# Shaping a minibinder against NusB

The target was the transcription antitermination protein NusB: MRWSSREPAVTATRRRSGRRHRGRELALRVLFELEGSAKDPEKTLLYQADDMGAAADVLAFARSLVWGTLRQLDTIEASISAASVHWRLEEIGKVERAVLRLGGYELLFEPSVPAAVVIDESVELAKAYAGGEAAGYVNGVLGHIAEQQRVGRAAQ

The starting design was a helical minibinder of 90 residues: DDIEEALAFLDVLDPEDLAGLQRYERLVARKIRRLPPGSRARRAFEEFRALLREIIARHRAAEGGSYEEIDAADAESAREIEELAARIRQ

Here is the predicted structure of the unmutated complex.
Amino acid sequence: MRWSSREPAVTATRRRSGRRHRGRELALRVLFELEGSAKDPEKTLLYQADDMGAAADVLAFARSLVWGTLRQLDTIEASISAASVHWRLEEIGKVERAVLRLGGYELLFEPSVPAAVVIDESVELAKAYAGGEAAGYVNGVLGHIAEQQRVGRAAQ
Amino acid sequence: DDIEEALAFLDVLDPEDLAGLQRYERLVARKIRRLPPGSRARRAFEEFRALLREIIARHRAAEGGSYEEIDAADAESAREIEELAARIRQ
């Protein structure tokens, strides 16, 4: 049996890619798990980060997204409900709800991120975790929220 | 304003996320078509799209390469993003 004393962990962690996308993915997993549970958000963040091998910067970004979403959840869900003309939140899949909550948070409370980027990243997450029909639905709802934000900002 | 949007796009780029860069290049292409020909904003986004294409090509060529080759591609891309952002701010 061969064992190396090299320090590959330091070098290997520098090769991670898609940090913002992975941070959103981590945030999605946490928000999915927290729905309908009494679990502690911070413990869930740490568990999910370990499970995906997330680096510290990925975890920090995801932590900001999760706590931001939780603090503003009522406002976010009101916007989602207003944008969703045919379905109540409880009638759509659990993955879709988590993606919409996360994307809604970024659209409403992260103005420094282009709306097109938020929507694109949210659609990719929906595709990966729930498929193309979910992605289309997410695109429509977040697109409407983004349009309402643009109109609201212009009126002020 | 469209100049601030270009800067916001540059700020969220992740040169290591090749698939994301490719999607963002298409978002930028769509944005360009909606801007007046000859406008400062359109020129900024056109310069940005050109940089995105260069970064994508560089990182695609570095796929499967050594850690040194990947690090060099990342560093060069980060520098170019900062330089373009600085030019757009002027």
């Amino acid at each position: 049996m061969r064992w190396s004393s090299r320090e590959p962990a330091v070098t290997a962690t520098r090769r991670r890619s898609g940090r913002r996308h992975r941070g959103r993915e981590l945030a999605l997993r946490v928000l999915f798990e927290l729905e309908g549970s009494a679990k502690d958000p911070e413990k869930t963040l740490l568990y999910q980060a370990d499970d995906m091998g997330a680096a510290a910067d990925v975890l920090a970004f995801a932590r900001s997204l999760v706590w931001g979403t939780l603090r503003q959840l009522d406002t976010i869900e009101a916007s989602i409900s207003a944008a969703s003309v045919h379905w109540r939140l409880e009638e759509i899949g659990k993955v879709e709800r988590a993606v919409l909550r996360l994307g809604g948070y970024e659209l409403l409370f992260e103005p420094s991120v282009p709306a097109a980027v938020v929507i694109d990243e949210s659609v990719e997450l929906a595709k990966a975790y729930a498929g193309g029909e979910a992605a289309g639905y997410v695109n429509g709802v977040l697109g409407h929220i983004a349009e309402q934000q643009r109109v609201g900002r212009a009126a002020q | 304003d469209d100049i601030e949007e270009a800067l916001a796009f540059l700020d969220v780029l992740d040169p290591e996320d090749l698939a994301g860069l490719q999607r963002y290049e298409r978002l930028v292409a769509r944005k360009i078509r909606r801007l007046p020909p000859g406008s400062r904003a359109r020129r900024a986004f056109e310069e940005f799209r050109a940089l995105l294409r260069e970064i994508i090509a560089r990182h695609r060529a570095a796929e499967g390469g050594s850690y040194e080759e990947i690090d060099a591609a990342d560093a060069e891309s980060a520098r170019e993003i900062e330089e373009l952002a600085a030019r757009i701010r002027q």

The site joined two stretches of NusB. One was the arginine-rich run from Arg16 to His21. The other, from Ser112 to Glu124, presented hydrophobic Pro114, Ala116 and Val117 beside acidic Asp120, Glu121 and Glu124.

In the starting binder, Ala8, Phe9 and Val12 of helix 1 lay against the hydrophobic patch, as did Tyr24 and Leu27 of helix 2. Binder Arg23 formed salt bridges with target Asp120 and Glu121, and Tyr24 also hydrogen-bonded to Glu121. The loop between these helices, carrying Asp14, Glu16 and Asp17, ran along target Ser17 to Arg19.

All structures and binding effects described here were computed, and none was measured in an experiment. Each mutant was built on the best design so far, and its mutations were carried forward only if it improved on that design.

## The hydrophobic patch and its surroundings

With V12Y/I70D, binding was predicted to deteriorate relative to the starting design. In helix 1, Val12 had rested against target Arg20, Pro114 and Val117. Tyrosine kept these neighbors, reached Val113 and hydrogen-bonded to target Arg24 and, through the backbone, Arg20. However, the binder shifted, Ala8 left Pro114, and Asp14 lost its hydrogen bonds to the target backbone. Position 70, in helix 4, made no lasting contact in either form, so the bulky ring may have cost more than it added.

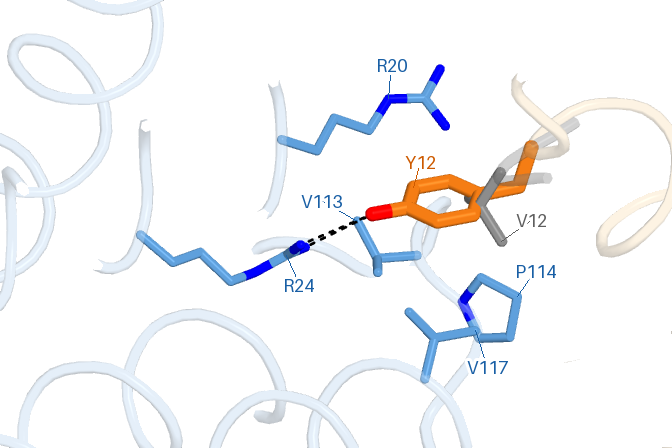
V12Y is shown with the old side chain in gray, the new one in orange, and target Arg20, Arg24, Val113, Pro114 and Val117 in blue. Throughout, dashed lines are the polar contacts of just the one model drawn; a bond that most other predictions lack is treated as absent in the text.

Mutant Y67E/A85K was predicted to bind better than the starting design, and both mutations were carried forward. Neither helix 4 position touched the target steadily, before or after. Binder Asp14 exchanged a hydrogen bond to the backbone of target Gly18 for one to that of Arg20, but the contacts offered no clear explanation for the gain.

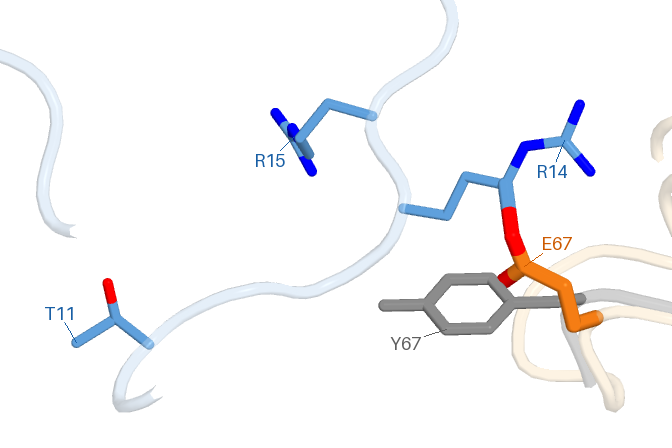
Y67E is shown with target Thr11, Arg14 and Arg15.

The predicted affinity of D17H/E67W came out far behind that of the best design so far. Loop residue Asp17 had lain against target Gly18, close to the like charge of Glu121. Histidine removed that apparent repulsion and added contacts with target Ser17 and His21, while Trp67 only grazed Arg15. These contacts did not explain the loss, although giving up two carboxylates near an arginine-rich segment may have contributed.

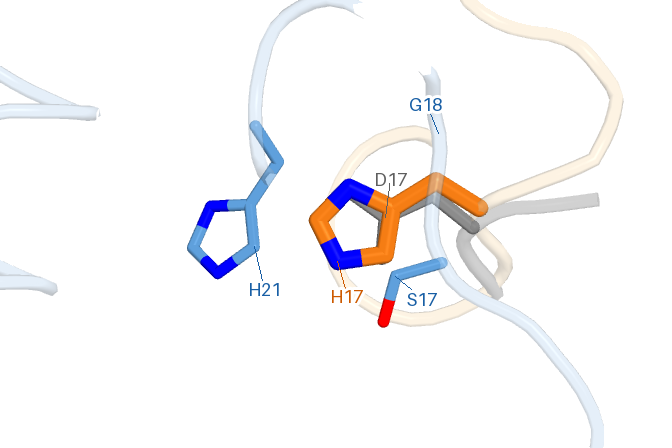
D17H is shown with target Ser17, Gly18 and His21.

For A8G/F9Y, the predicted outcome was essentially no change in affinity, so the mutant was set aside. Tyr9 covered target Pro114 and Val117 as phenylalanine had, whereas Gly8, lacking the methyl group of alanine, only brushed Ser112 and Pro114. The binder shifted, and its Glu5 met Pro114 as Val12 withdrew. This end of helix 1 seemed to tolerate some rearrangement.

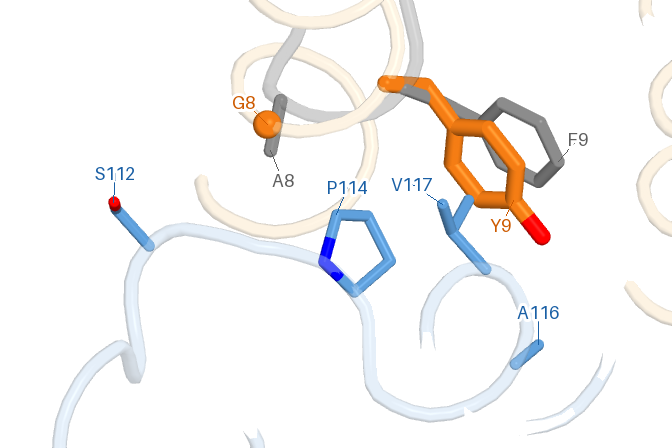
A8G and F9Y are shown with target Ser112, Pro114, Ala116 and Val117.

With R23Q/E67V, predicted binding deteriorated sharply. From helix 2, Arg23 had lain along target Asp120 and Glu124 and paired its charge with Asp120 and Glu121. The shorter, neutral glutamine offered hydrogen bonds in place of those salt bridges and no longer reached Glu124. The binder moved, taking Val12 off target Arg20 and Val117. Since Val67 hardly met the target, the missing positive charge was the likelier cause.

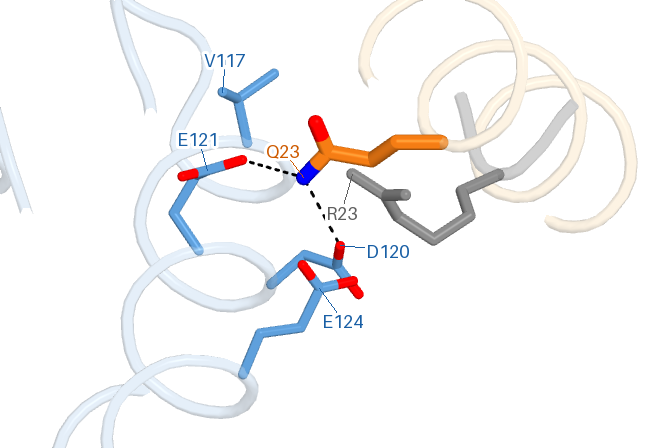
R23Q is shown with target Val117, Asp120, Glu121 and Glu124.

## Helix 4 and the N-terminal arginines of NusB

Mutant R60E/I70E was predicted to bind better than the best design so far, and replaced it. Ile70 had made no stable contact, but Glu70 formed a salt bridge with target Arg15. Position 60, in helix 3, stayed out of contact. In the loop, Glu16 gained a hold on target Gly18 and the Arg19 backbone, and the Leu13 backbone bonded to Arg20, although Val12 and Tyr24 lost some hydrophobic contact. Both mutations made the binder more negative, which plausibly suited this basic region.

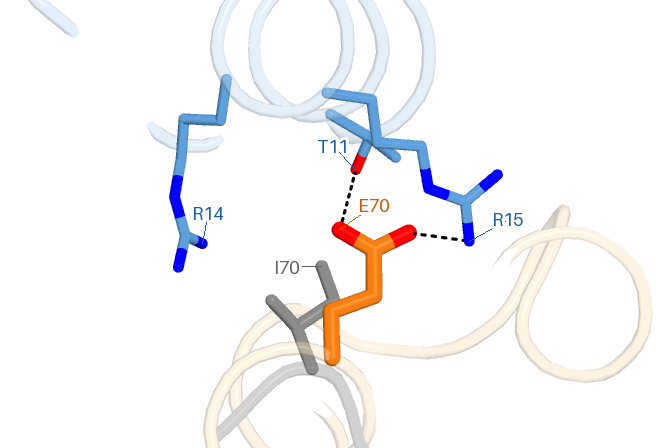
I70E is shown with target Thr11, Arg14 and Arg15, with the old binder laid onto the new pose.

The predicted affinity of F9M/E70D came out behind that of the best design so far. Met9 still covered target Pro114 and Val117, while the shorter Asp70 paired with target Arg16 instead of Arg15. The backbone hydrogen bond from binder Leu13 to Arg20 disappeared. Either the loss of a rigid ring or the change of arginine partner could have been responsible.

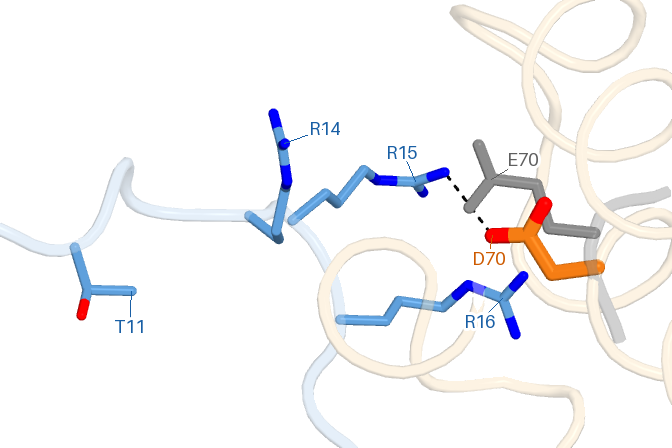
E70D is shown with target Thr11, Arg14, Arg15 and Arg16.

For E67H/D71E, the predicted outcome was about the same affinity, and neither mutation was kept. Glu67 had only skimmed target Arg14, and His67 made no persistent contact. Position 71, also in helix 4, stayed clear of the target with either acid. A negative charge at position 67 therefore appeared dispensable.

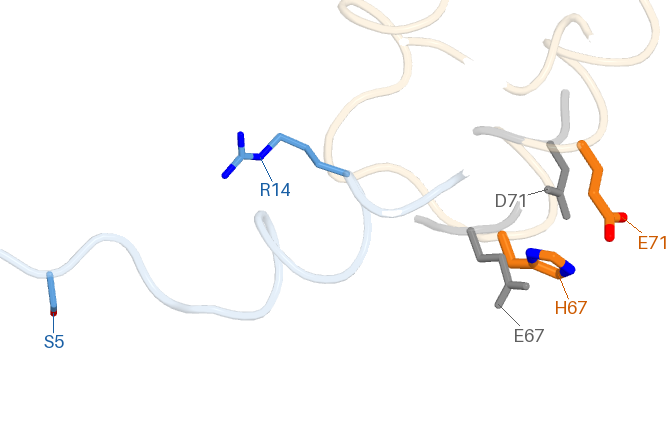
E67H and D71E are shown with target Ser5 and Arg14.

With Y24L/E70I, binding was predicted to deteriorate greatly. Leu24 had no hydroxyl to maintain the hydrogen bond to target Glu121 and scarcely reached Val117. Ile70 leaned on target Arg16 but could not replace the salt bridge to Arg15. Binder Leu13 and Asp14 also lost hydrogen bonds to Arg20. New hydrophobic contacts from Val12 and Leu27 apparently could not offset these polar losses.

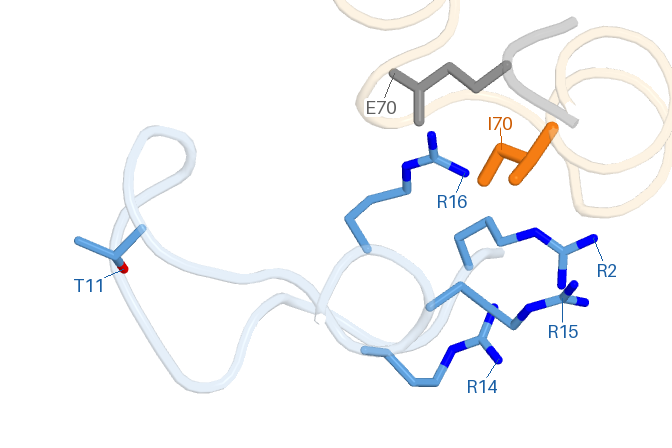
E70I is shown with target Arg14, Arg15 and Arg16.

## The loop between helices 1 and 2

Mutant L13M/E16N was predicted to bind far worse than the best design so far. Glu16 had lain against target Gly18 and hydrogen-bonded to the backbone of Arg19, whereas the shorter, neutral asparagine only skirted Arg16 to Gly18. Met13 lost the backbone bond to target Arg20, and Tyr24 lost its bond to Glu121. The loop seemed to have loosened, though either mutation might have caused this.

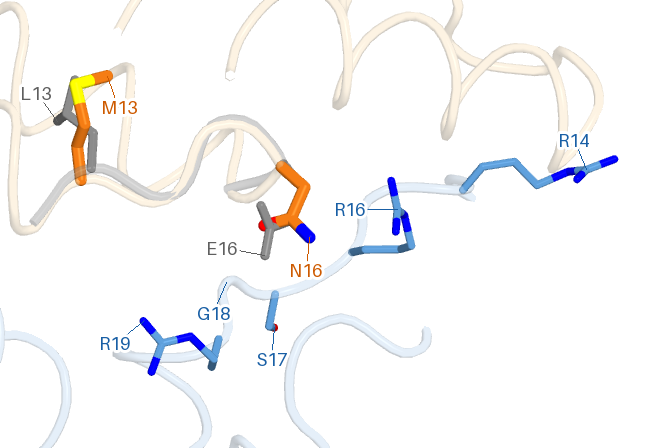
L13M and E16N are shown with target Arg16, Ser17, Gly18 and Arg19.

The predicted affinity of V12L/E16R came out far behind. Leu12 touched more of the target than valine had, adding Arg20 and Pro114 to Val117. The new arginine, however, gave up the Gly18 and Arg19 contacts and lay against target Arg16, a like charge. Binder Asp11 and Leu13 both lost their backbone bonds to Arg20. As with tyrosine, extra contact at position 12 accompanied a poorer hold on the basic segment.

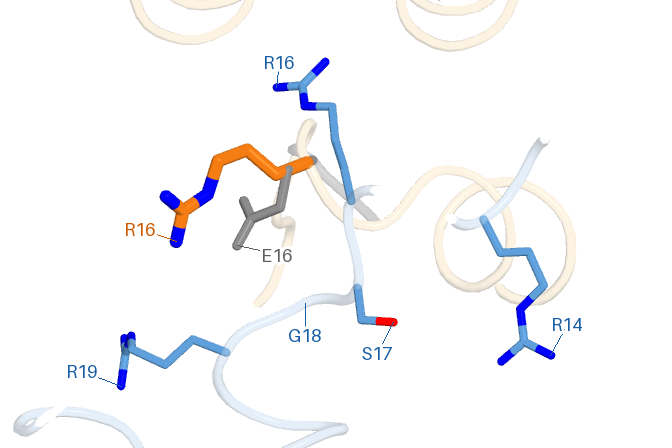
E16R is shown with target Arg14, Arg16, Ser17, Gly18 and Arg19.

For D14Q/A62Q, the predicted outcome was a large loss of affinity. Gln14 preserved the hydrogen bonds that aspartate had made to the backbone of target Arg19 and Arg20, but it could not keep the salt bridge with Arg20. The backbone bonds from binder Asp11 and Leu13 to that arginine also vanished. Position 62, in helix 3, remained away from the target, which pointed to the charge of Asp14 as important.

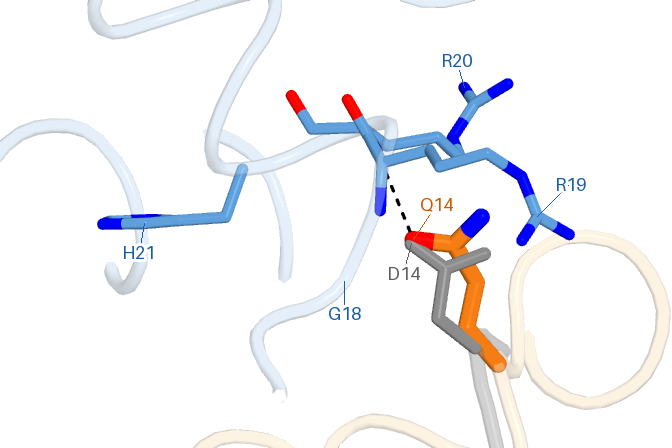
D14Q is shown with target Gly18, Arg19, Arg20 and His21.

With E16Q/R23Q, predicted binding again deteriorated severely. No reliable arrangement of the complex emerged, so new contacts could not be assigned. The mutations neutralized both the glutamate that had held the target Arg19 backbone and the arginine that had bridged Asp120 and Glu121, possibly weakening both halves of the interface at once.

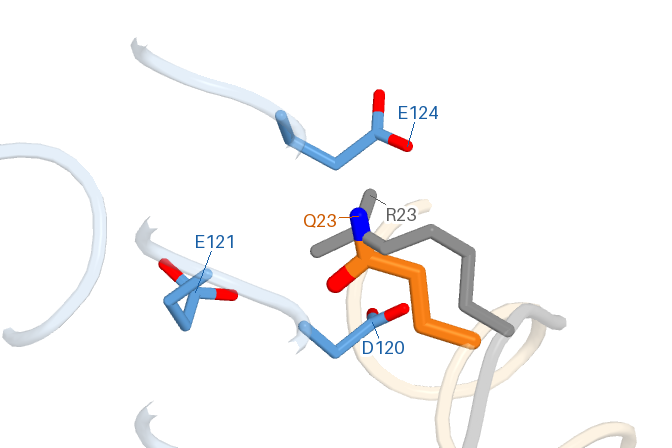
R23Q is shown with target Asp120, Glu121 and Glu124.

Mutant E16D/D17Q was predicted to be far worse, and its placement on the target was also uncertain. Before mutation, both loop acids had touched target Gly18, and Asp17 had hydrogen-bonded to its backbone. Aspartate at position 16 kept the charge but shortened the side chain, so reach may have mattered, although D17Q could equally have caused the loss.

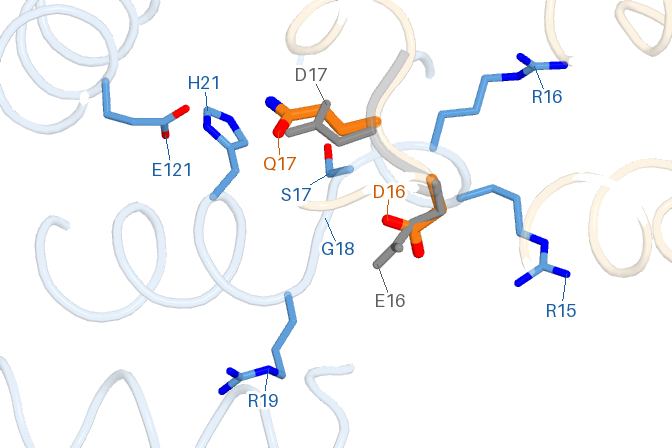
E16D and D17Q are shown with target Ser17, Gly18, Arg19 and Glu121.

## Helix 2 and the borders of the site

The predicted affinity of A8V/L27E came out far behind that of the best design so far, with no dependable model of the complex. Ala8 had sat against target Pro114, and Leu27 against Ala116 and Asp120. Glutamate at position 27 would put a negative charge beside both a nonpolar surface and another acid, while the branched valine might crowd Pro114.

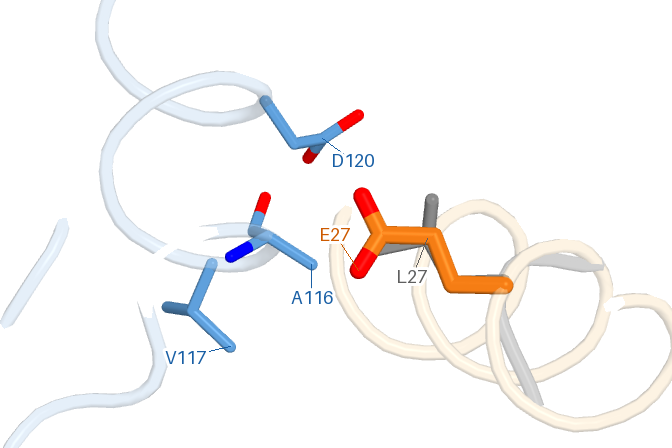
L27E is shown with target Ala116, Val117 and Asp120, with the mutant laid onto the earlier design's pose.

For E16K/E70D, the predicted outcome was a steep loss of affinity. Lys16 surrendered the contacts with target Gly18 and Arg19 and only grazed Arg16. Asp70 formed a salt bridge with target Arg14 instead of Arg15. Although Val12 and Tyr24 gained hydrophobic contacts, binder Asp11, Leu13 and Asp14 all lost hydrogen bonds to Arg20. A positive charge in the loop again seemed ill-suited to the surrounding arginines.

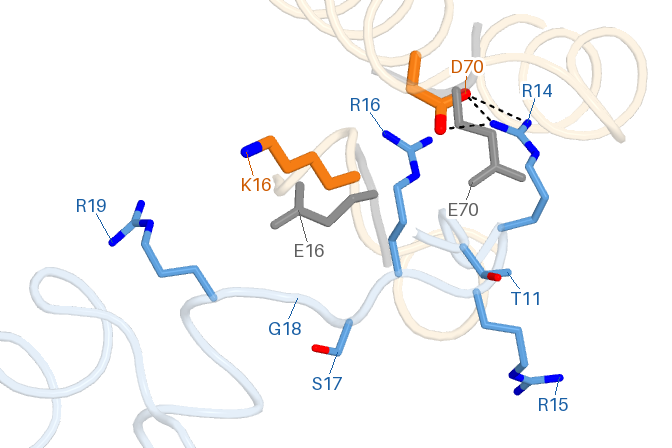
E16K and E70D are shown with target Arg14, Arg15, Arg16, Gly18 and Arg19.

With L18Y/F48L, binding was predicted to improve over the best design so far, and both mutations were kept. Leu18, in helix 2, had made no regular contact, and tyrosine only brushed target Arg16. Position 48, in helix 3, stayed off the interface. Val12 regained target Pro114 and Tyr24 regained Val117, while the Leu13 bond to Arg20 was lost. Altered packing within the binder may have helped, but the direct contacts did not explain the gain.

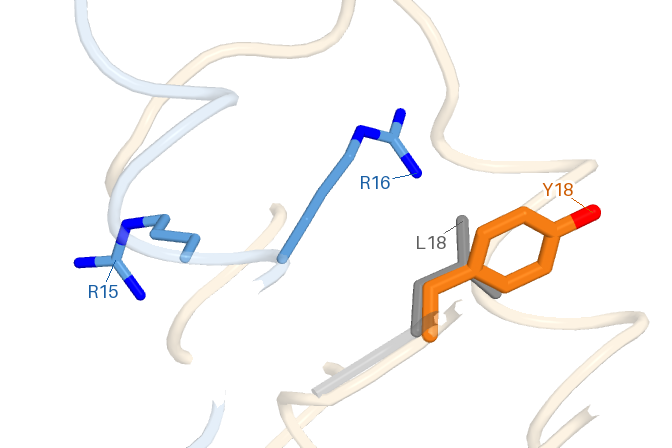
L18Y is shown with target Arg15 and Arg16.

## The assembled interface

The best design overall carried L18Y/F48L/R60E/Y67E/I70E/A85K. It was predicted to bind far better than the starting design, with a confidently modelled interface.

Its sequence was: DDIEEALAFLDVLDPEDYAGLQRYERLVARKIRRLPPGSRARRAFEELRALLREIIARHEAAEGGSEEEEDAADAESAREIEELKARIRQ

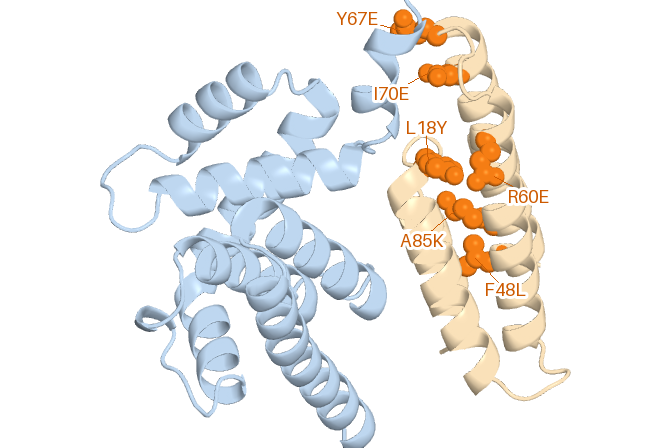
The whole final complex shows NusB in pale blue, the binder in pale orange, and the side chains that differ from the start as orange spheres.

## What NusB wants from a binder

Because mutations came in pairs, the preferences at single positions remained inferences. The predictions favored an acidic binder loop against the basic segment. Asp14 paired with target Arg20, Glu16 reached the Arg19 backbone, and Asp17 lay against Ser17 and Gly18. Every mutant that replaced one of these acids fared much worse, including those that relieved the apparent repulsion between Asp17 and target Glu121.

On the other half of the site, the predictions favored Arg23 against target Asp120 and Glu121, with Tyr24 hydrogen-bonding to Glu121. The hydrophobic patch was best served by a small residue at binder position 8, an aromatic ring at 9, a compact valine at 12 and leucine at 27. At the periphery, glutamate was preferred at position 70, although its salt bridge to target Arg15 was not a steady feature of the final model.

The predictions argued against positive charge at binder position 16, neutralizing Asp14 or Arg23, enlarging Val12 and placing an acid at 27. Additional contacts alone did not ensure better predicted binding. Every improvement came from changes outside the original contact surface that left these central side chains intact.